Researcher: The target is an alpha-D-phosphohexomutase C-terminal domain-containing protein from Prevotellaceae, possibly just one domain of it: MALFLTGLAKKKCKVSELRATFPNYTIAKNRIDLTPDTDIDAILHNIKDIYANDSNATVNDIDGVKIDFPDSWVHLRKSNTEPIIRVYSEAATIEQADALAKKITDIVN

The starting binder is a nanobody: EVQLVESGGGLVQTGDSLRLSCAASGSDLSNDAMAWFRQAPGKQRELVARVSGDGTANYADFAKVRFTISRDTAKQTVYLQMSSLRPEDTAVYYCAVIRGVDLYWGQGTQVTVSS

In silico complex, binder last:
Amino acid sequence: MALFLTGLAKKKCKVSELRATFPNYTIAKNRIDLTPDTDIDAILHNIKDIYANDSNATVNDIDGVKIDFPDSWVHLRKSNTEPIIRVYSEAATIEQADALAKKITDIVN
Amino acid sequence: EVQLVESGGGLVQTGDSLRLSCAASGSDLSNDAMAWFRQAPGKQRELVARVSGDGTANYADFAKVRFTISRDTAKQTVYLQMSSLRPEDTAVYYCAVIRGVDLYWGQGTQVTVSS
């Protein structure tokens, strides 16, 4: 999606110039599918506790759990409409964003 | 590369104490957090306690009173002292190093608490 709808601008295309002002950061969208036995709140609480008071991470739990690292972030929240946890992440590349999401979600297993 | 070897697990009775040890090897770990997790059968893995490079410890609610995490930086070893053990503490206990977003895991040590 970021390919051509992000387009170009004065530096490239209009949206491409916006991307050039903010390094090539990309958002990955992932999810954890839930089973009837899955305790969503326990999952989110566990992930929060791992990074709480970590000097290299900032945790916000107002809406699910968002963890900010120096060059990336991951945000987990319960879906109101589907039995899933939405896992959004942003990093310098889509591959790095997906890897971050996988590292965080693998903690649960 | 980080390698972790847990020891100290076993079969104990309700009310007993047990001390787990985890020896870490690899590059300098002084700035990394180290932690204990546990996973009971059919349950998700959960944090028990963590200790940062500066020695600051944090505990899950269930562990705050009965468990103590400590580290010996010179030996690159982390310990979990468990007291007043209960059958619900039965789990595989895993040592971990937390380095930014990366977690490095040991193989785990079984703790079984009989009633």

Where do they meet?

Modeller: On a largely helical face of the target, where Ile50, Tyr51, Phe69, Leu100 and Ile107 offer hydrophobic surface beside a polar loop running from Ala52 to Asn56. The binder uses its framework, CDR2 and CDR3, numbered sequentially along the chain. Every structure and binding outcome here is computed, not measured.

Researcher: Binder Asn58 rests on target Asn53, and binder Asp102 forms a salt bridge with target Lys103. Tell me whether N58Y with D102Y affects binding.

Modeller: It seems to: predicted binding weakens, and no reliable pose emerges. Tyrosine cannot replace the charge pairing, though either swap could be responsible.

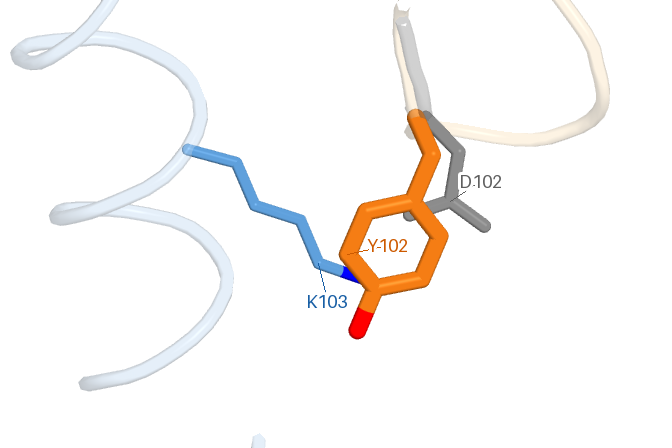
D102Y near target Lys103, overlaid on the earlier pose, with the old side chain gray, the new one orange and target residues blue. Dashes in these pictures mark polar contacts in a single prediction; the text goes by what most predictions agree on, which may be fewer bonds.

Researcher: Consider G100A in CDR3, where the glycine grazes target Tyr51 and Phe69. Does it raise, lower or preserve binding?

Modeller: Lowers it, by prediction, leaving the placement uncertain. This version of the loop may need glycine's flexibility.

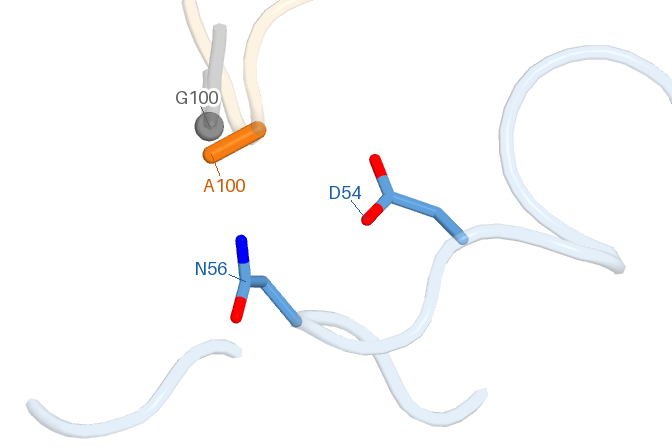
G100A with target Asp54 and Asn56.

Researcher: Binder Val101 lies against target Phe69, Leu100 and Lys103. Assess V101W together with D102E, at the salt bridge.

Modeller: Likely to lose affinity, with no dependable pose. Glutamate keeps the charge but reaches farther, and tryptophan may be too bulky.

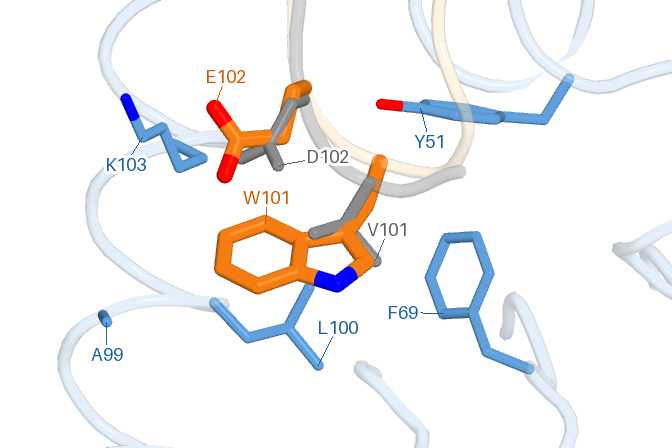
V101W and D102E with target Tyr51, Phe69, Leu100 and Lys103.

Researcher: Tell me whether V101I, at that same patch, matters when paired with L103H. Binder Leu103 leans on target Ile107.

Modeller: It seems to: modelled binding weakens and the pose is unresolved. Histidine may be too polar for Ile107, or isoleucine too large for the patch.

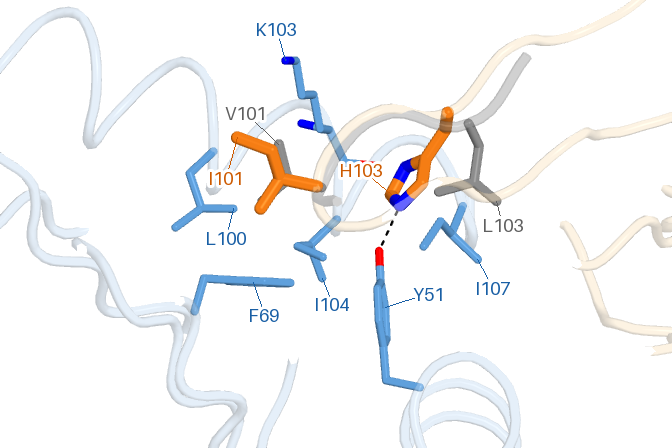
V101I and L103H with target Phe69, Leu100 and Ile107.

Researcher: Consider G100Y with L103D, replacing the glycine near target Tyr51 and the leucine on target Ile107.

Modeller: The pair lowers predicted binding, without a credible pose. A charge facing hydrophobic surface and a ring replacing glycine are both plausible costs.

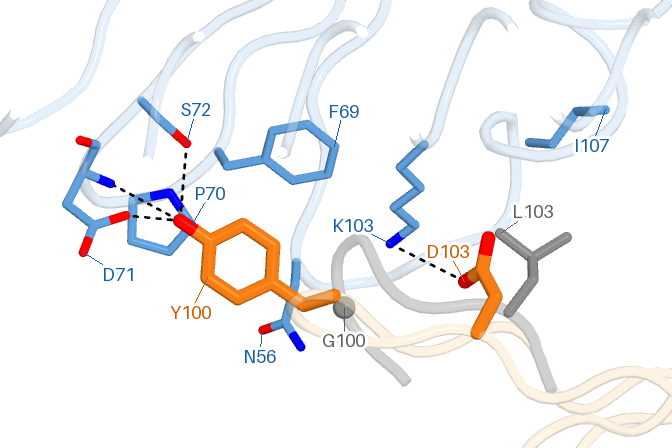
G100Y and L103D with target Asn56, Phe69 and Ile107.

Researcher: Assess S52D with V101P. Binder Ser52 has no lasting contact, while Val101 touches target Phe69, Leu100 and Lys103.

Modeller: Likely to gain affinity, making this the best design so far. Binder Asp52 only brushes target Asn53. Pro101 keeps the contacts with target Phe69 and Leu100, though not Lys103. Proline may stiffen CDR3 in a suitable shape, but the swaps arrive together, so neither earns sole credit.

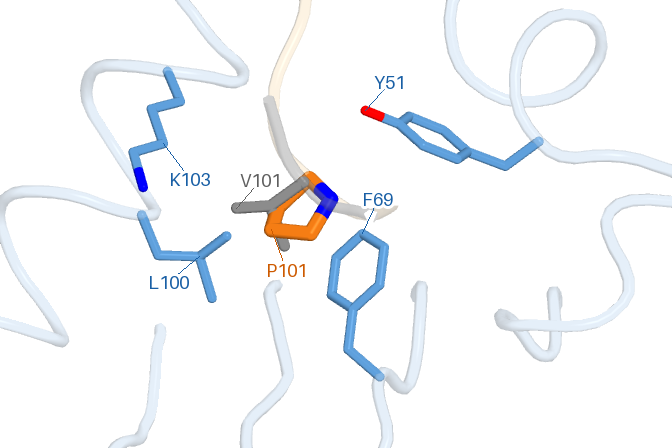
V101P with target Tyr51, Phe69, Leu100 and Lys103.

Researcher: In that design, binder Gly100's backbone hydrogen-bonds to target Tyr51, and Leu103 still meets target Ile107. Tell me whether adding G100N and L103V affects binding.

Modeller: It seems to: predicted binding weakens sharply, and the pose becomes unreliable. Asparagine could disturb the backbone bond, and valine may fall short of Ile107.

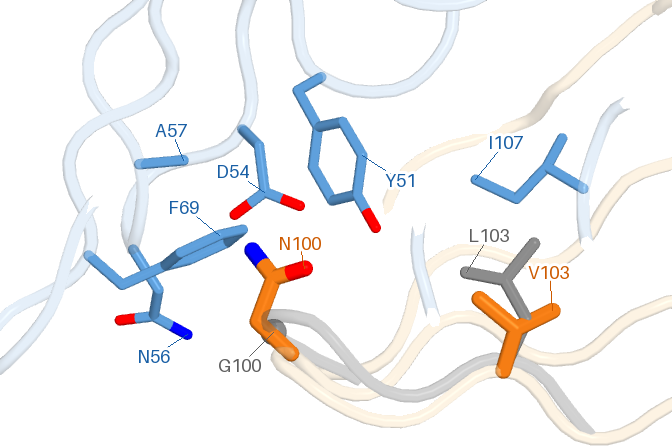
G100N and L103V overlaid on the earlier pose, with target Tyr51, Asp54 and Ile107.

Researcher: Consider I98R with P101F. Binder Ile98 skims target Ile50, Tyr51 and Asp54, and Pro101 sits on target Phe69 and Leu100.

Modeller: They greatly lower computed binding, and no pose is convincing. Arginine brings charge to a partly hydrophobic spot, while phenylalanine adds bulk and removes proline's constraint. Either might hurt.

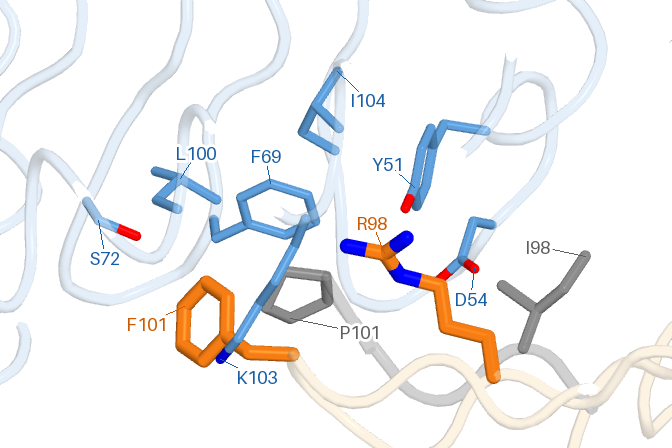
I98R and P101F overlaid on the earlier pose, with target Tyr51, Asp54, Phe69 and Leu100.

Researcher: Assess G100P with L103F, again at the binder's contacts with target Tyr51 and Ile107.

Modeller: Likely to lose much affinity, with no settled placement. Proline restricts the backbone and lacks an amide hydrogen, and phenylalanine may fit Ile107 poorly despite being hydrophobic.

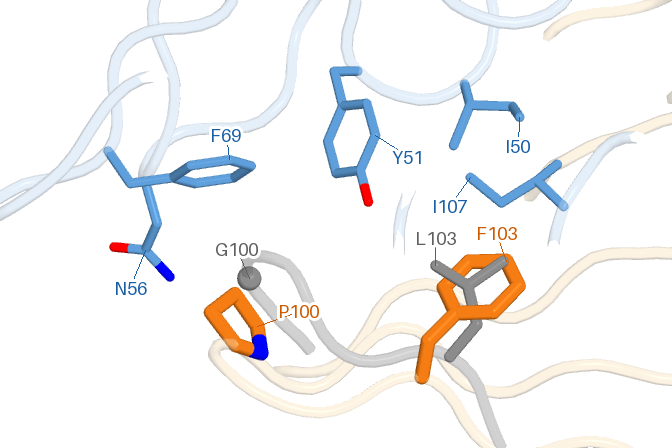
G100P and L103F overlaid on the earlier pose, with target Ile50, Tyr51 and Ile107.

Researcher: Tell me whether I98Y with G100M affects binding. Both original residues touch target Tyr51.

Modeller: It seems to: modelled binding falls steeply, without a trustworthy pose. Enlarging both side chains may crowd Tyr51.

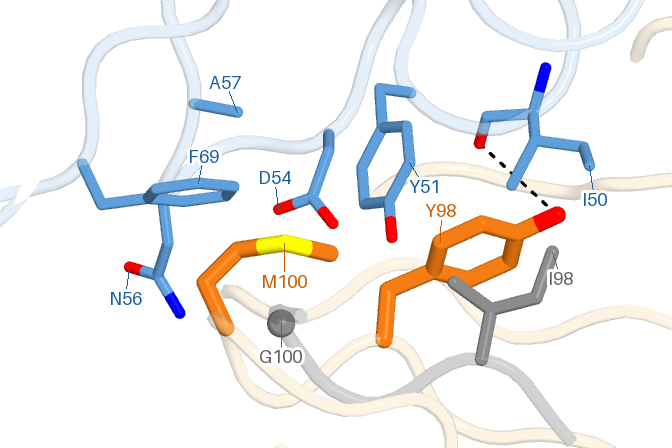
I98Y and G100M with target Ile50, Tyr51 and Asp54.

Researcher: Consider N58S with I98F. Binder Asn58 now just grazes target Asn53, and Ile98 lightly touches target Ile50, Tyr51 and Asp54.

Modeller: They lower predicted binding substantially, leaving the pose in doubt. A rigid ring may not fit at 98, although serine could contribute.

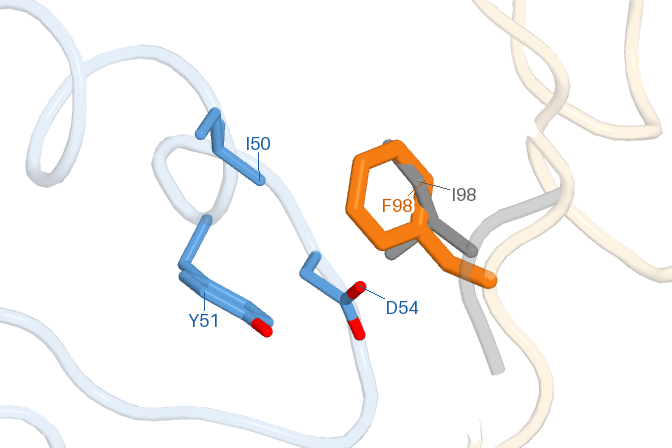
I98F overlaid on the earlier pose, with target Ile50, Tyr51 and Asp54.

Researcher: Assess I98T alone, at those same light contacts.

Modeller: Likely to lose a great deal of affinity, again with no clear pose. Such faint contacts hardly explain that. Threonine is branched like isoleucine but smaller and polar, so Ile98's hydrophobic shape may help support CDR3.

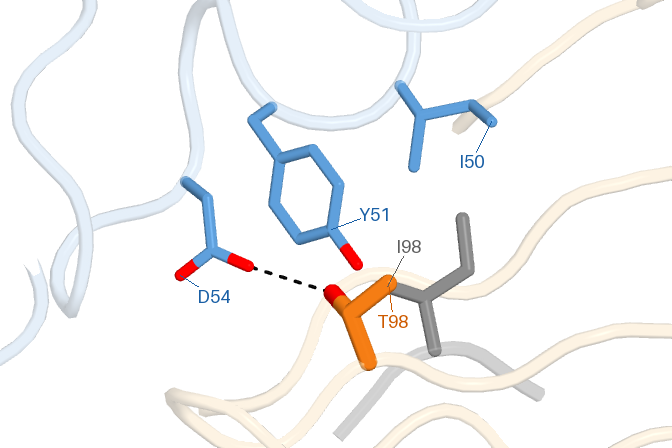
I98T with target Ile50, Tyr51 and Asp54.

Researcher: Tell me whether D52G with G100A affects binding. Binder Asp52 brushes target Asn53, and Gly100 has its backbone bond to target Tyr51.

Modeller: It seems to: predicted binding improves, and this becomes the best design so far. Gly52 makes no steady contact, while Ala100 nestles against target Tyr51. In the framework, Arg45 gains hydrogen bonds to the backbone of target Asp106 and Ile107, Leu47 settles against target Asn46, and Gln44 leaves target Ile43.

G100A hurt the starting design, so context matters. Pro101 may position the methyl group favorably, or Gly52 may supply the benefit.

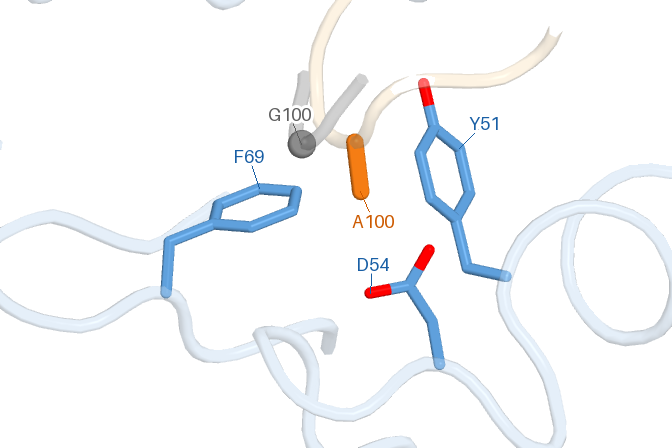
G100A with target Tyr51, Asp54 and Phe69.

Researcher: Consider N58S with I98L on that design. Binder Asn58 still grazes target Asn53, and Ile98 now presses on target Ile50.

Modeller: They lower predicted binding. Ser58 has no stable contact, Leu98 touches target Ile50, Tyr51 and Asp54, and binder Arg45 loses its bonds to target Asp106 and Ile107. Leucine's different branching may shift the fit, but the contacts give no clear cause.

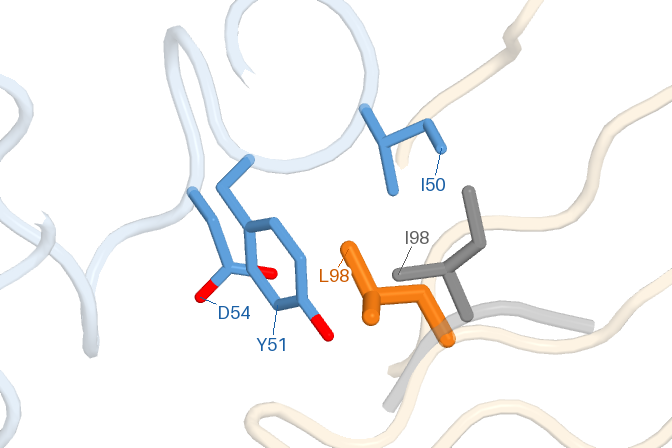
I98L with target Ile50, Tyr51 and Asp54.

Researcher: Assess P101L. Binder Pro101 covers target Phe69 and Leu100, and its backbone hydrogen-bonds to target Tyr51.

Modeller: Likely to lose much affinity, and no firm pose remains. Leucine is also hydrophobic, so proline's compactness or backbone constraint probably matters.

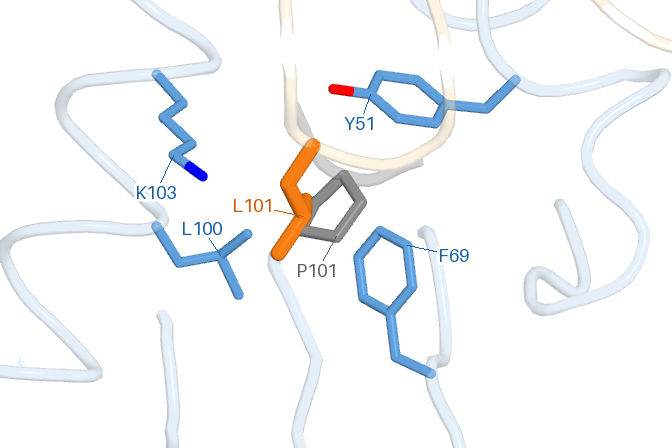
P101L with target Tyr51, Phe69, Leu100 and Lys103.

Researcher: Tell me whether N58Y alone affects binding, given the asparagine's faint contact with target Asn53.

Modeller: It seems to: computed binding weakens. Tyr58 lies against target Asp49 and hydrogen-bonds to it. Binder Gln44 regains target Ile43, and Leu47 trades its packing on target Asn46 and Ile50 for a backbone bond to Asn46. Binder Arg45 loses its bond to target Asp106. The ring may win its contacts by displacing the framework.

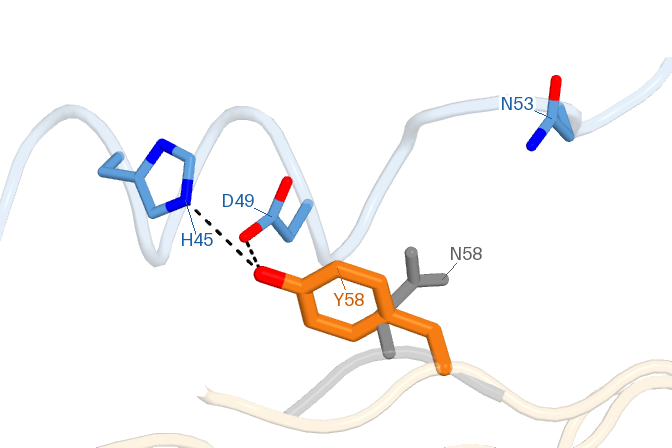
N58Y with target His45, Asp49 and Asn53.

Researcher: Consider R50K. Binder Arg50 rests on target Ile50 and hydrogen-bonds to the backbone of target Asp49, Ile50 and Ala52.

Modeller: It raises predicted binding and is kept. Lys50 retains those bonds, though not the packing. Binder Leu47 gains a backbone bond to target Asn46, and Ala100 reaches target Phe69, while Arg45 loses its bonds to the backbone of target Asp106, Ile107 and Val108. Lysine's compact charged tip may suit the backbone carbonyls at this helix end and let the binder settle better.

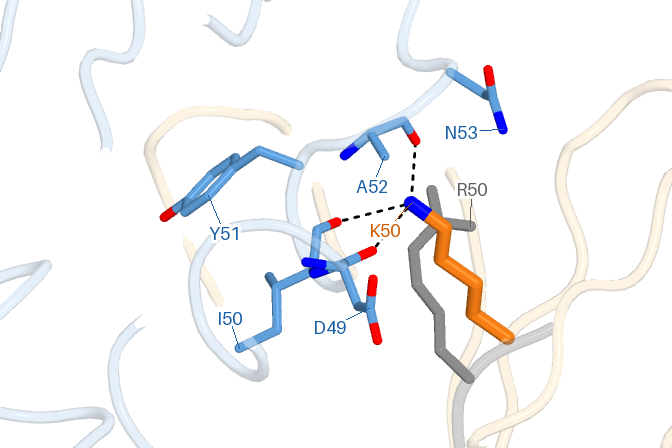
R50K with target Asp49, Ile50 and Ala52.

Researcher: Which design comes out best overall?

Modeller: The one carrying R50K, S52G, G100A and V101P relative to the start: EVQLVESGGGLVQTGDSLRLSCAASGSDLSNDAMAWFRQAPGKQRELVAKVGGDGTANYADFAKVRFTISRDTAKQTVYLQMSSLRPEDTAVYYCAVIRAPDLYWGQGTQVTVSS

It is predicted to bind far better than the starting nanobody, with moderate confidence in its interface.

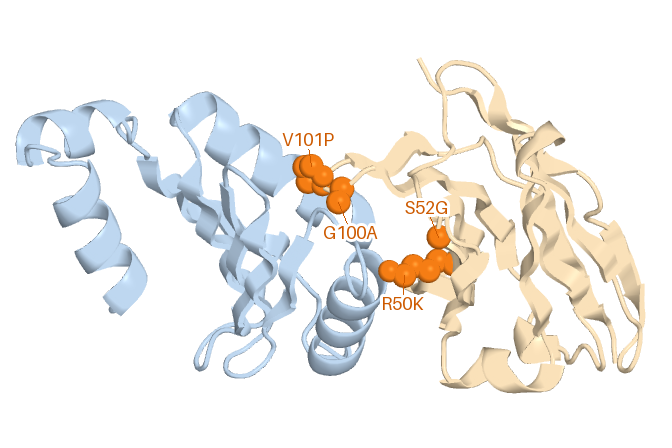
The final complex, with the target pale blue, the binder pale orange and side chains that differ from the start as orange spheres.

Researcher: What does this target want from a binder?

Modeller: The predictions favor compact hydrophobic contacts flanked by polar anchors. In CDR3, that means Pro101 on target Phe69 and Leu100, with its backbone bonded to Tyr51. Beside it they favor Ala100 against target Tyr51 and Phe69, an advantage seen only with Pro101 and Gly52. Binder Lys50 addresses the backbone of target Asp49, Ile50 and Ala52, while framework Phe37 and Leu47 cover target Ile50.

They also favor keeping Ile98, Asn58, Asp102 for the salt bridge to target Lys103, and Leu103 against target Ile50 and Ile107, although those last two binder residues are never swapped alone. They disfavor side chains larger than alanine at binder position 100, bulky ones at 101, polar or aromatic ones at 98, and tyrosine at 58, whose new contacts come with weaker predicted binding.